The target is a bacterial DUF3303 domain-containing protein.

Target sequence: MLFVAEYDLRWEDVDNAIAKRLEWSEHMPEGFRFIGEYIWPDHEPAFRGVAIFEADSVEAVNSFVLHYGSTLRMRVHPASDVLSAIASTTGQRVPSKPMHTRRSQKRKKPSS

Starting minibinder, 74 residues: DRAVENAIDFLETALDLAEVMAELGNPDLGRVVDRVRGLKRTLERRYAGNPRFEEFKRSPEYREARAAFERAAS

Backbone model:
């Protein structure tokens, strides 16, 4: 199941957040994987970010939130991709290659 | 394993953030650069000799991102 976590990060918490993210890299539960992580500067707070991830259980979602605790002000939402949402609503399959999305993208191919 | 892949993703995110901050002239760039350099050193120590991490360090993508980061940091 797909989720989006939105969070705020203040400068006073940056070093703790780095440490927590390093720890999460080592202890990420099997049923959890990032799809993408995005962070950008903001005046208040210092940074905002989103993590898009898949989780196989509520326990995996809760472990992610609790791991950071008060270091990140995190809100988590269930999510769907737009093409899947359209297909569910209309009963029609959306084409797997939309007419205008032929953009070359550097691929990182995980081999194992 | 999964741990080294997750750590690589973190470093790539940090390098991308620094590059964007430099392009936008963000005044906190120096503080971010310091943290990215610290993260890089930590990962180099923790995963020294790890085949996946050594492969990553040789990748064109990392070399380009690292060069862009160093230009932004100077």
């Amino acid at each position: 199941m797909l989720f989006v976590a939105e969070y705020d990060l203040r400068w006073e918490d940056v070093d703790n957040a780095i440490a927590k993210r390093l720890e999460w890299s080592e202890h990420m539960p099997e049923g959890f994987r990032f799809i993408g992580e995005y962070i950008w500067p903001d005046h208040e707070p210092a940074f905002r970010g989103v993590a898009i991830f898949e989780a196989d259980s509520v326990e995996a979602v809760n472990s992610f939130v609790l791991h950071y605790g008060s270091t990140l002000r995190m809100r988590v939402h269930p999510a769907s991709d737009v093409l899947s949402a359209i297909a569910s609503t209309t009963g029609q399959r959306v084409p797997s290659k939309p007419m205008h999305t032929r953009r070359s993208q550097k691929r990182k191919k995980p081999s194992s | 394993d999964r741990a080294v892949e997750n750590a690589i993703d973190f470093l790539e995110t940090a390098l991308d953030l620094a590059e964007v901050m430099a392009e936008l002239g963000n005044p906190d760039l120096g503080r971010v650069v310091d943290r990215v350099r610290g993260l890089k050193r930590t990962l180099e120590r923790r995963y020294a000799g790890n085949p996946r991490f050594e492969e990553f360090k040789r990748s064109p993508e990392y070399r380009e991102a690292r060069a862009a980061f160093e230009r932004a940091a100077s």

All structures and binding effects described here are computed predictions, not measurements.

## L43→F

L43, in the binder's second helix, only grazes target L22. Following L43→F, the complex shows greatly impaired predicted binding compared with the starting design. The variant cannot be placed reliably on the target, so its contacts are unknown, but a rigid aromatic ring may be too bulky for this spot. The starting design remains the running best.

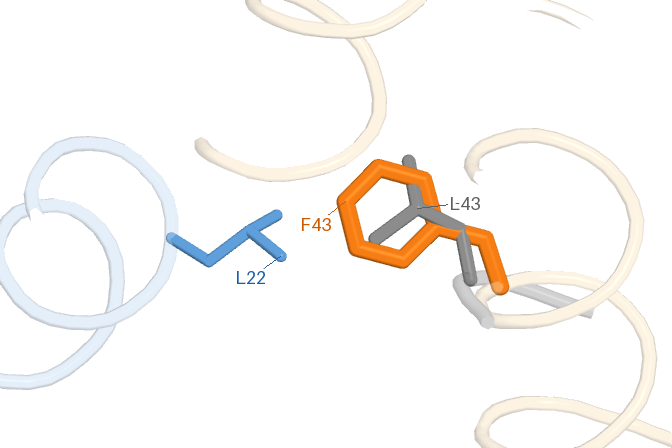
L43→F beside target L22, with the old side chain in gray, the new one in orange and the target in blue. Only one of the repeated predictions is pictured each time, with dashes for its possible hydrogen bonds; the text follows the consensus of the predictions, so the two can differ.

## A3→L, R46→E and E64→S

Binder A3, in helix 1, rests against target E26. Binder R46, in helix 2, brushes target L22 and E26, while binder E64, in helix 4, skims target K106. This variant's predicted affinity sinks far below that of the running best, and it is set aside.

No dependable pose emerges. Leucine may crowd position 3, and glutamate at 46 may repel target E26, but the three effects cannot be separated.

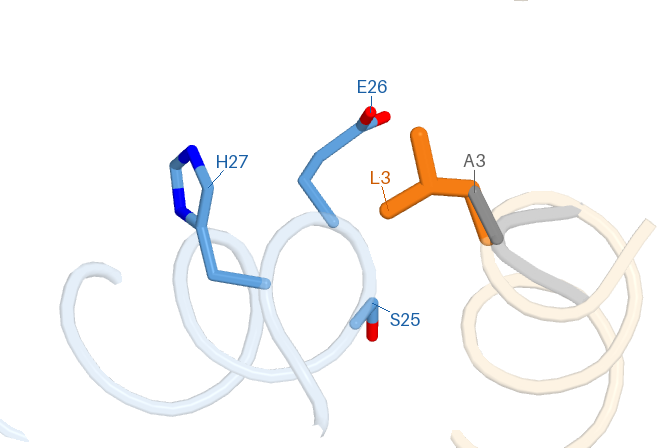
A3→L with target S25, E26 and H27, with the variant laid onto the earlier design's pose.

## N6→E

Binder N6, in helix 1, lies against target S25 and M28. It hydrogen-bonds to the backbone of S25 and, through its own backbone, to target R21. The N6→E variant is predicted to bind far less tightly than the running best and is dropped. Its placement is uncertain, plausibly because a longer, charged side chain fits poorly so close to the target's backbone.

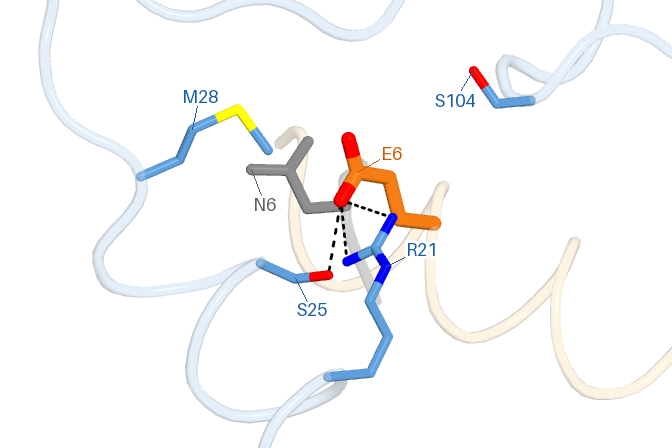
N6→E with target R21, S25, M28 and S104.

## R2→Y

Near the start of helix 1, binder R2 hydrogen-bonds to the backbone of target M28, P29 and F32, and also leans on M28. Following R2→Y, modelled binding is severely impaired, so R2 stays.

The variant has no well-defined bound position. Arginine's guanidinium group can donate hydrogen bonds to several backbone carbonyls at once, an arrangement that tyrosine's lone hydroxyl probably cannot reproduce.

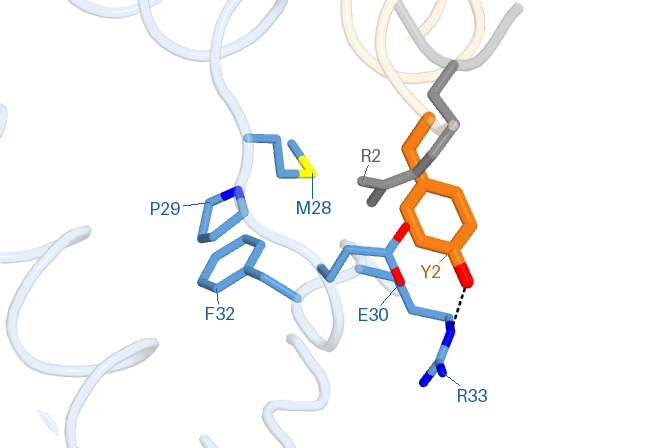
R2→Y with target M28, P29, E30, F32 and R33.

## N6→D

This replacement puts aspartate in place of binder N6, the neighbor of target R21, S25 and M28. The variant's computed affinity falls far below that of the running best, and it is discarded.

There is no trustworthy pose to inspect. Aspartate is about the size of asparagine, which points to chemistry as the cause: it brings a negative charge and cannot donate a side-chain hydrogen bond to the target.

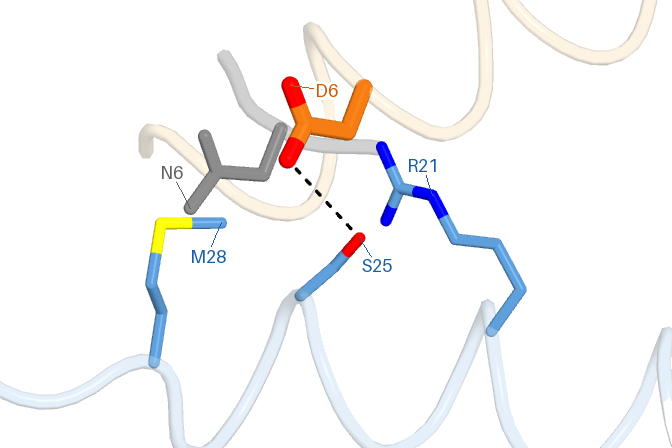
N6→D with target R21, S25 and M28.

## D28→N

Binder D28 sits in the loop between the first two helices, against target W11. The D28→N variant is predicted to bind more tightly than the running best and takes its place.

N28 still contacts target W11, and elsewhere binder L17 gains contact with target W40. A neutral amide may be easier to hold beside the tryptophan ring than a carboxylate, which prefers to stay surrounded by water.

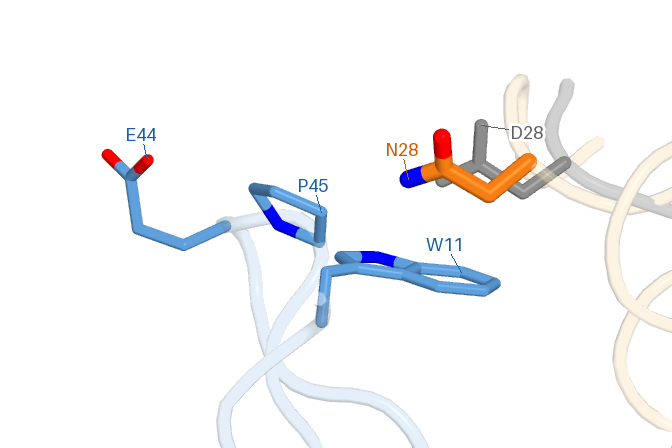
D28→N with target W11, E44 and P45.

## N6→S

In the running best, binder N6 touches target S25 and M28, and its backbone hydrogen-bonds to target R21. Following N6→S, the complex shows improved predicted binding, and S6 is carried forward alongside N28.

Serine keeps those contacts and adds hydrogen bonds to target R21 and S25. Its small, neutral hydroxyl can both donate and accept, which seems to suit this close approach better than an amide or either acid.

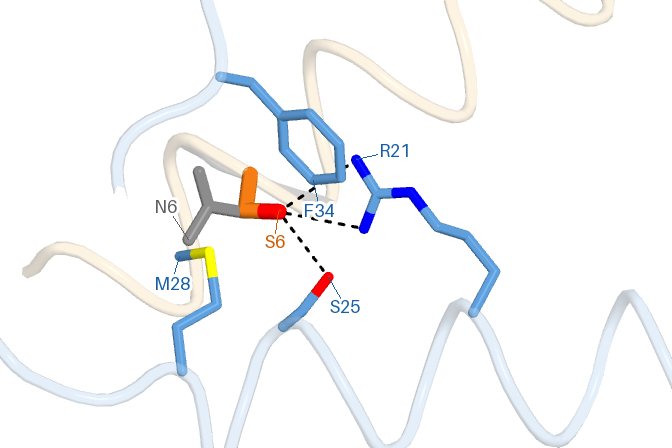
N6→S with target R21, S25, M28 and F34.

## F10→M

Binder F10 projects from helix 1 onto target I18, R21 and L22. The F10→M variant's expected affinity drops far below that of the running best, so F10 stays.

Methionine reaches the same target residues, but the binder shifts position. Hydrophobicity alone is apparently not enough: the broad, rigid ring may fill this patch in a way that a slender, flexible chain cannot.

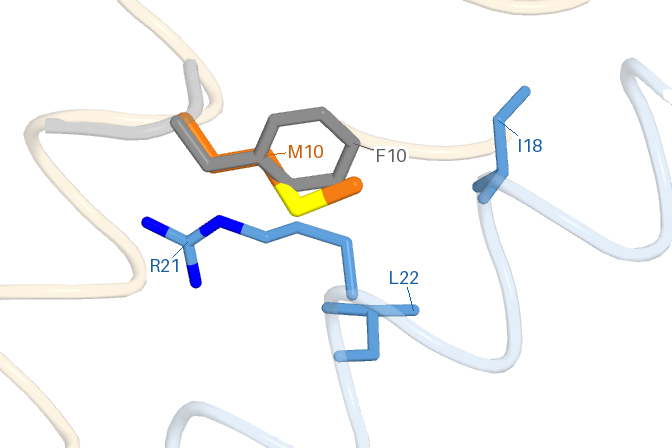
F10→M with target I18, R21 and L22.

## E12→M

Binder E12, in helix 1, makes no consistent contact with the target. The E12→M variant is predicted to bind about as tightly as the running best and is not adopted. Methionine finds no lasting partner either, which probably explains why exchanging a charge for a nonpolar group matters so little here.

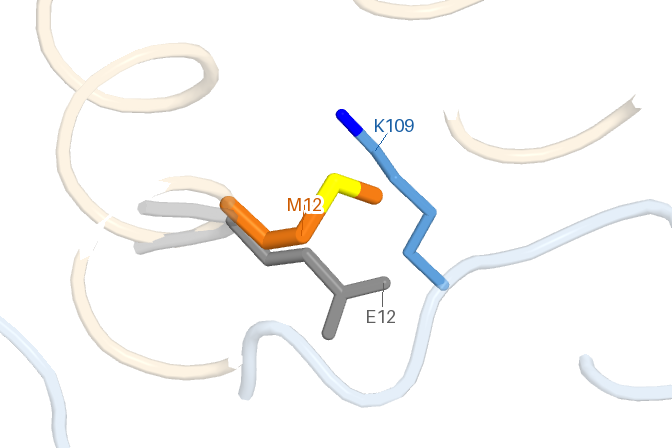
E12→M with target K109.

## V20→E

Binder V20, further along helix 1, has only a glancing contact with target R102. Following V20→E, computed binding is essentially unchanged, and the running best stands. Glutamate could in principle pair with arginine, but it forms no stable contact with the target. A nearby opposite charge does not guarantee a salt bridge.

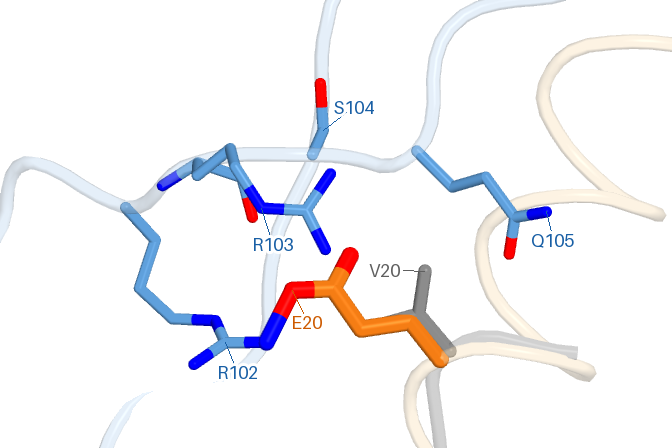
V20→E with target R102, R103, S104 and Q105.

## F10→E

Here glutamate replaces the binder ring that covers target I18, R21 and L22. The F10→E variant's predicted affinity sinks far below that of the running best, and it is dropped.

No convincing bound arrangement is found. Burying a carboxylate against target I18 and L22 probably costs more than any attraction to R21 could repay.

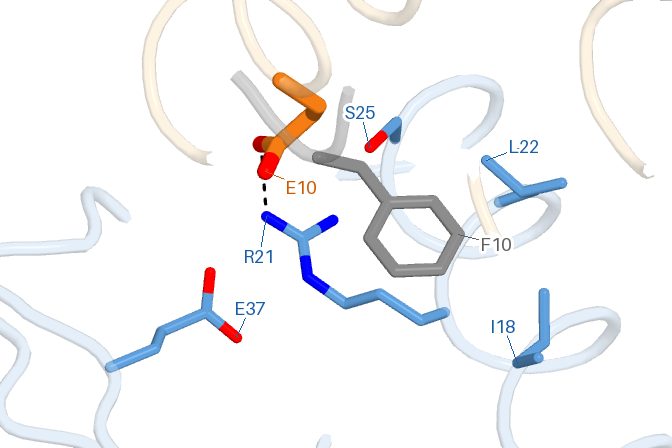
F10→E with target I18, R21, L22, S25 and E37.

## F10→D, D16→S and R35→H

Binder F10 contacts target I18, R21 and L22, while D16, on the same binder helix, has no regular target partner. In helix 2, binder R35 forms a salt bridge with target D15 and lies along target I18. The variant is expected to bind far less tightly than the running best, so none of its replacements is kept.

Its pose is unresolved. Given the other variants at position 10, losing the ring is a likely contributor. Histidine, short and mostly neutral, may also fail to maintain the salt bridge.

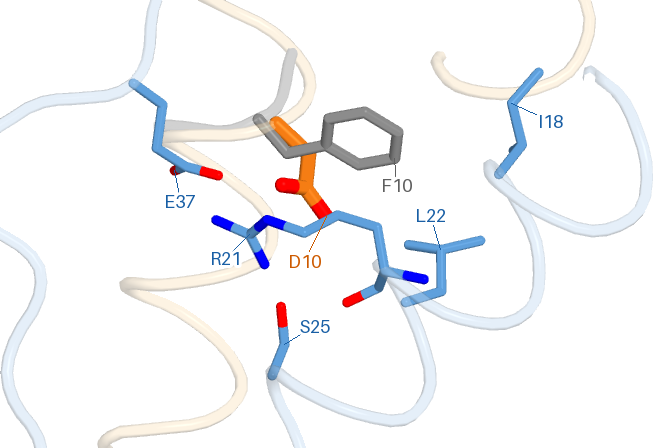
F10→D with target I18, R21, L22, S25 and E37, with the variant superimposed on the earlier design's pose.

## R35→Y, L43→I and E61→Y

Binder R35 pairs with target D15 and touches target I18. Binder L43 grazes target L22, and binder E61, in helix 4, just reaches target R107. Following these replacements, predicted binding is strongly impaired, and the running best is retained.

Y35 lies against target W11, V14 and I18 but has no salt bridge. I43 contacts target L22, and Y61 finds no consistent partner. Elsewhere, binder E12 gains a salt bridge with target R107, while binder V32 loses contact with target W11. The missing charge pair with D15 may outweigh the new contacts, though this variant does not isolate it.

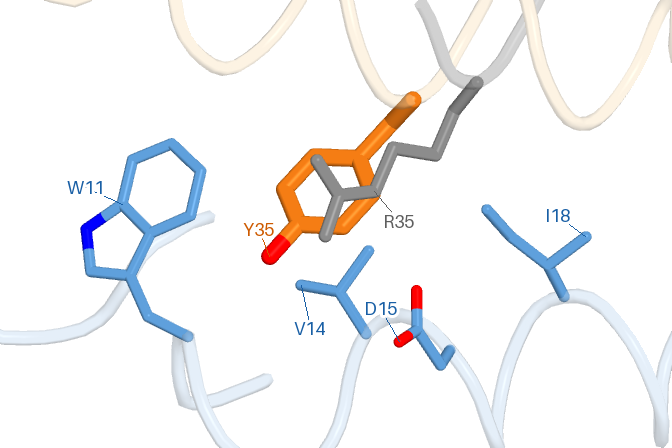
R35→Y with target W11, V14, D15 and I18.

## S6→N, N26→H and E64→A

Binder S6 hydrogen-bonds to target R21 and S25. N26, in the binder's loop, brushes target P41, and binder E64 now has no persistent target contact. The variant's modelled affinity falls far below that of the running best, and it is set aside.

N6 keeps the backbone bond to target R21 but lacks serine's additional hydrogen bonds. H26 settles against target P41, and A64 stays unengaged. The reversal at position 6 is a reasonable suspect, given the earlier gain from serine, but the other replacements may contribute.

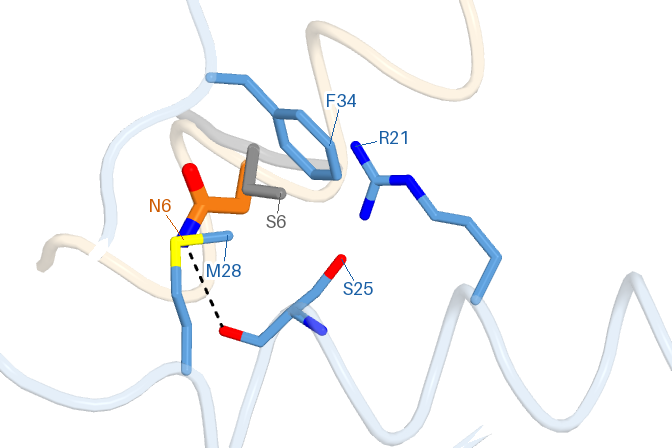
S6→N with target R21, S25, M28 and F34.

## Y47→R

Binder Y47, in helix 2, hydrogen-bonds to target E26. The Y47→R variant is predicted to bind much less tightly than the running best, so Y47 stays.

Although arginine complements glutamate's charge, the variant cannot be positioned with confidence. The tyrosine ring may hold its hydroxyl at just the right distance, or help support the binder's own fold.

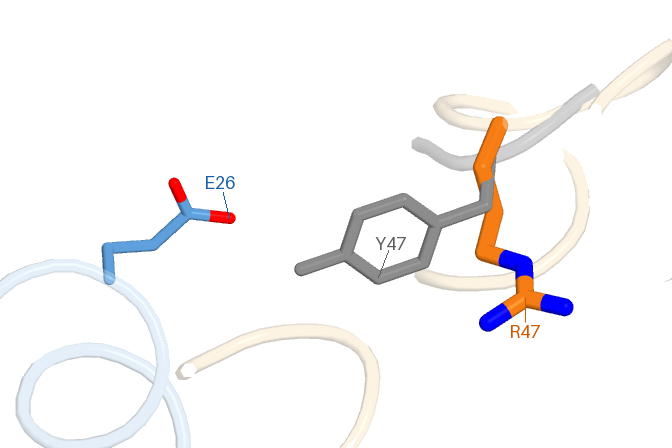
Y47→R with target E26, with the variant overlaid on the earlier design's pose.

## L17→F

Binder L17, in helix 1, nestles against target I39, W40 and F47. Following L17→F, the complex shows impaired predicted binding, and leucine is kept.

Phenylalanine touches the same residues and also reaches target P41, so the contacts alone do not explain the loss. Leucine's branched shape may simply fit this hydrophobic surface better.

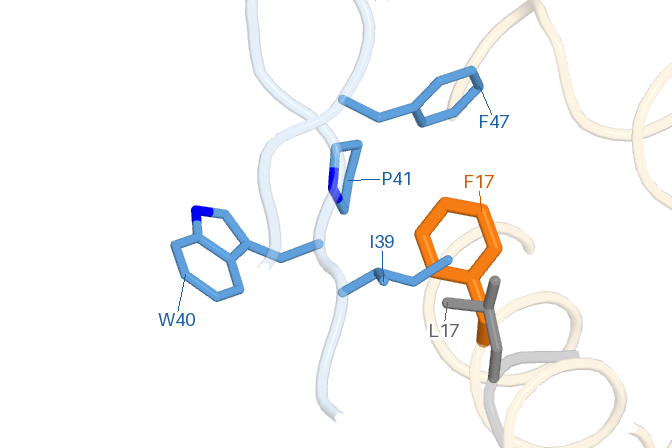
L17→F with target I39, W40, P41 and F47.

## A3→Y

Binder A3 presents only a methyl group to target E26. The A3→Y variant's computed affinity drops far below that of the running best, and it is discarded.

Tyrosine spreads across target S25, E26 and M28, and the pose changes. Binder E12 and R46 gain salt bridges with target R103 and E26, respectively, while binder V32 loses target F47. The large ring probably pushes the binder out of its preferred seat, consistent with the earlier variant containing A3→L.

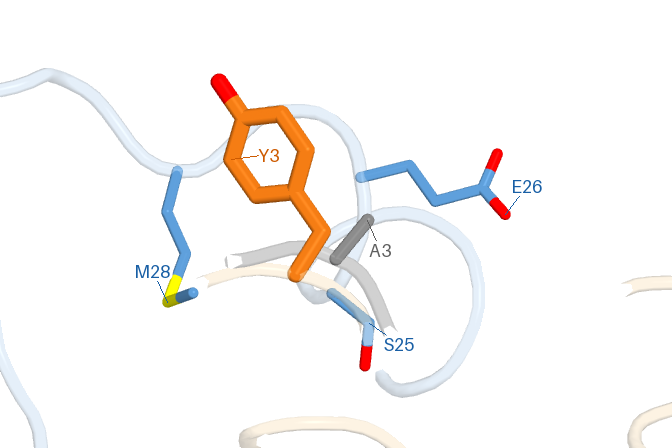
A3→Y with target S25, E26 and M28.

## R31→M

Binder R31, in helix 2, lies against target W11. The R31→M variant is expected to bind far less tightly than the running best, so R31 remains.

Methionine also contacts W11, leaving no obvious explanation in the contacts. One possibility is that arginine's positive charge interacts favorably with the aromatic ring, a cation–π attraction that methionine cannot supply.

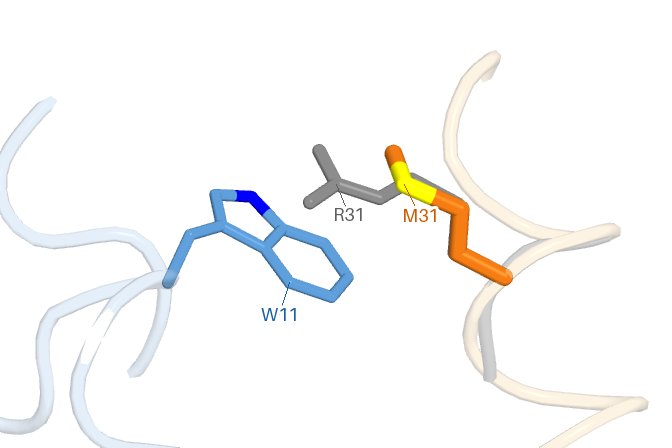
R31→M with target W11.

## A7→S, E12→M and V20→L

All three positions lie in the binder's first helix. A7 lightly touches target S25, E12 has no regular target partner, and V20 skims target R102. Following these replacements, the complex shows improved predicted binding, and the variant becomes the running best.

S7 hydrogen-bonds to target S25, L20 rests on target W40 and P41, and M12 remains unengaged. The pose shifts, and binder R46 gains a salt bridge with target E26. Since E12→M alone made little difference, the benefit plausibly comes from the new hydroxyl, the longer hydrophobic side chain or both, but their shares are unknown.

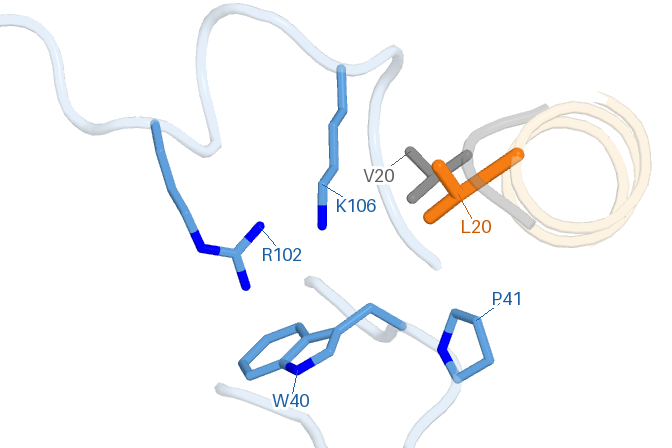
V20→L with target W40, P41, R102 and K106.

## The resulting design

The overall best design carries N6→S, A7→S, E12→M, V20→L and D28→N. Its predicted binding is far better than that of the starting design, and its interface is modelled with confidence.

Final sequence: DRAVESSIDFLMTALDLAELMAELGNPNLGRVVDRVRGLKRTLERRYAGNPRFEEFKRSPEYREARAAFERAAS

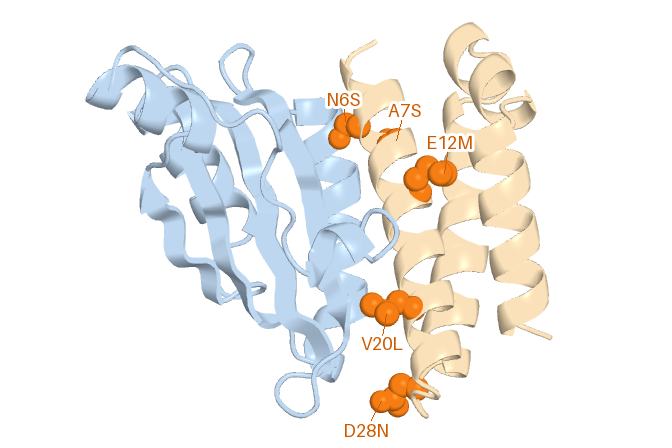
The whole final complex, with the target in pale blue, the binder in pale orange and the side chains that differ from the start as orange spheres.

## What this target wants

The predictions favor small side chains where the binder's first helix passes target R21, S25 and E26: alanine at 3 and serine at 6. Serine at 7 also fits, although it was tested only in combination. On either side, they favor binder R2 for hydrogen bonds to the target's backbone and binder Y47 for one to target E26, which also pairs with binder R46.

For hydrophobic packing, the preferred choices are phenylalanine at 10, against target I18, R21 and L22, and leucine at 17, against target I39, W40 and F47. Binder L20 extends this surface toward target P41. Binder M21, V32 and L39 also make nonpolar contacts but were never varied. Around target W11, the predictions favor neutral asparagine at 28 and arginine at 31, and they are consistent with keeping binder R35 paired with target D15.

They argue against acids at binder positions 6 and 10, aromatic bulk at 3, 17 and 43, and methionine as a stand-in for F10 or R31. Position 12 appears more forgiving. Several variants gain contacts yet lose predicted affinity, so a side chain's shape and chemistry seem to matter more here than how much of the target it touches.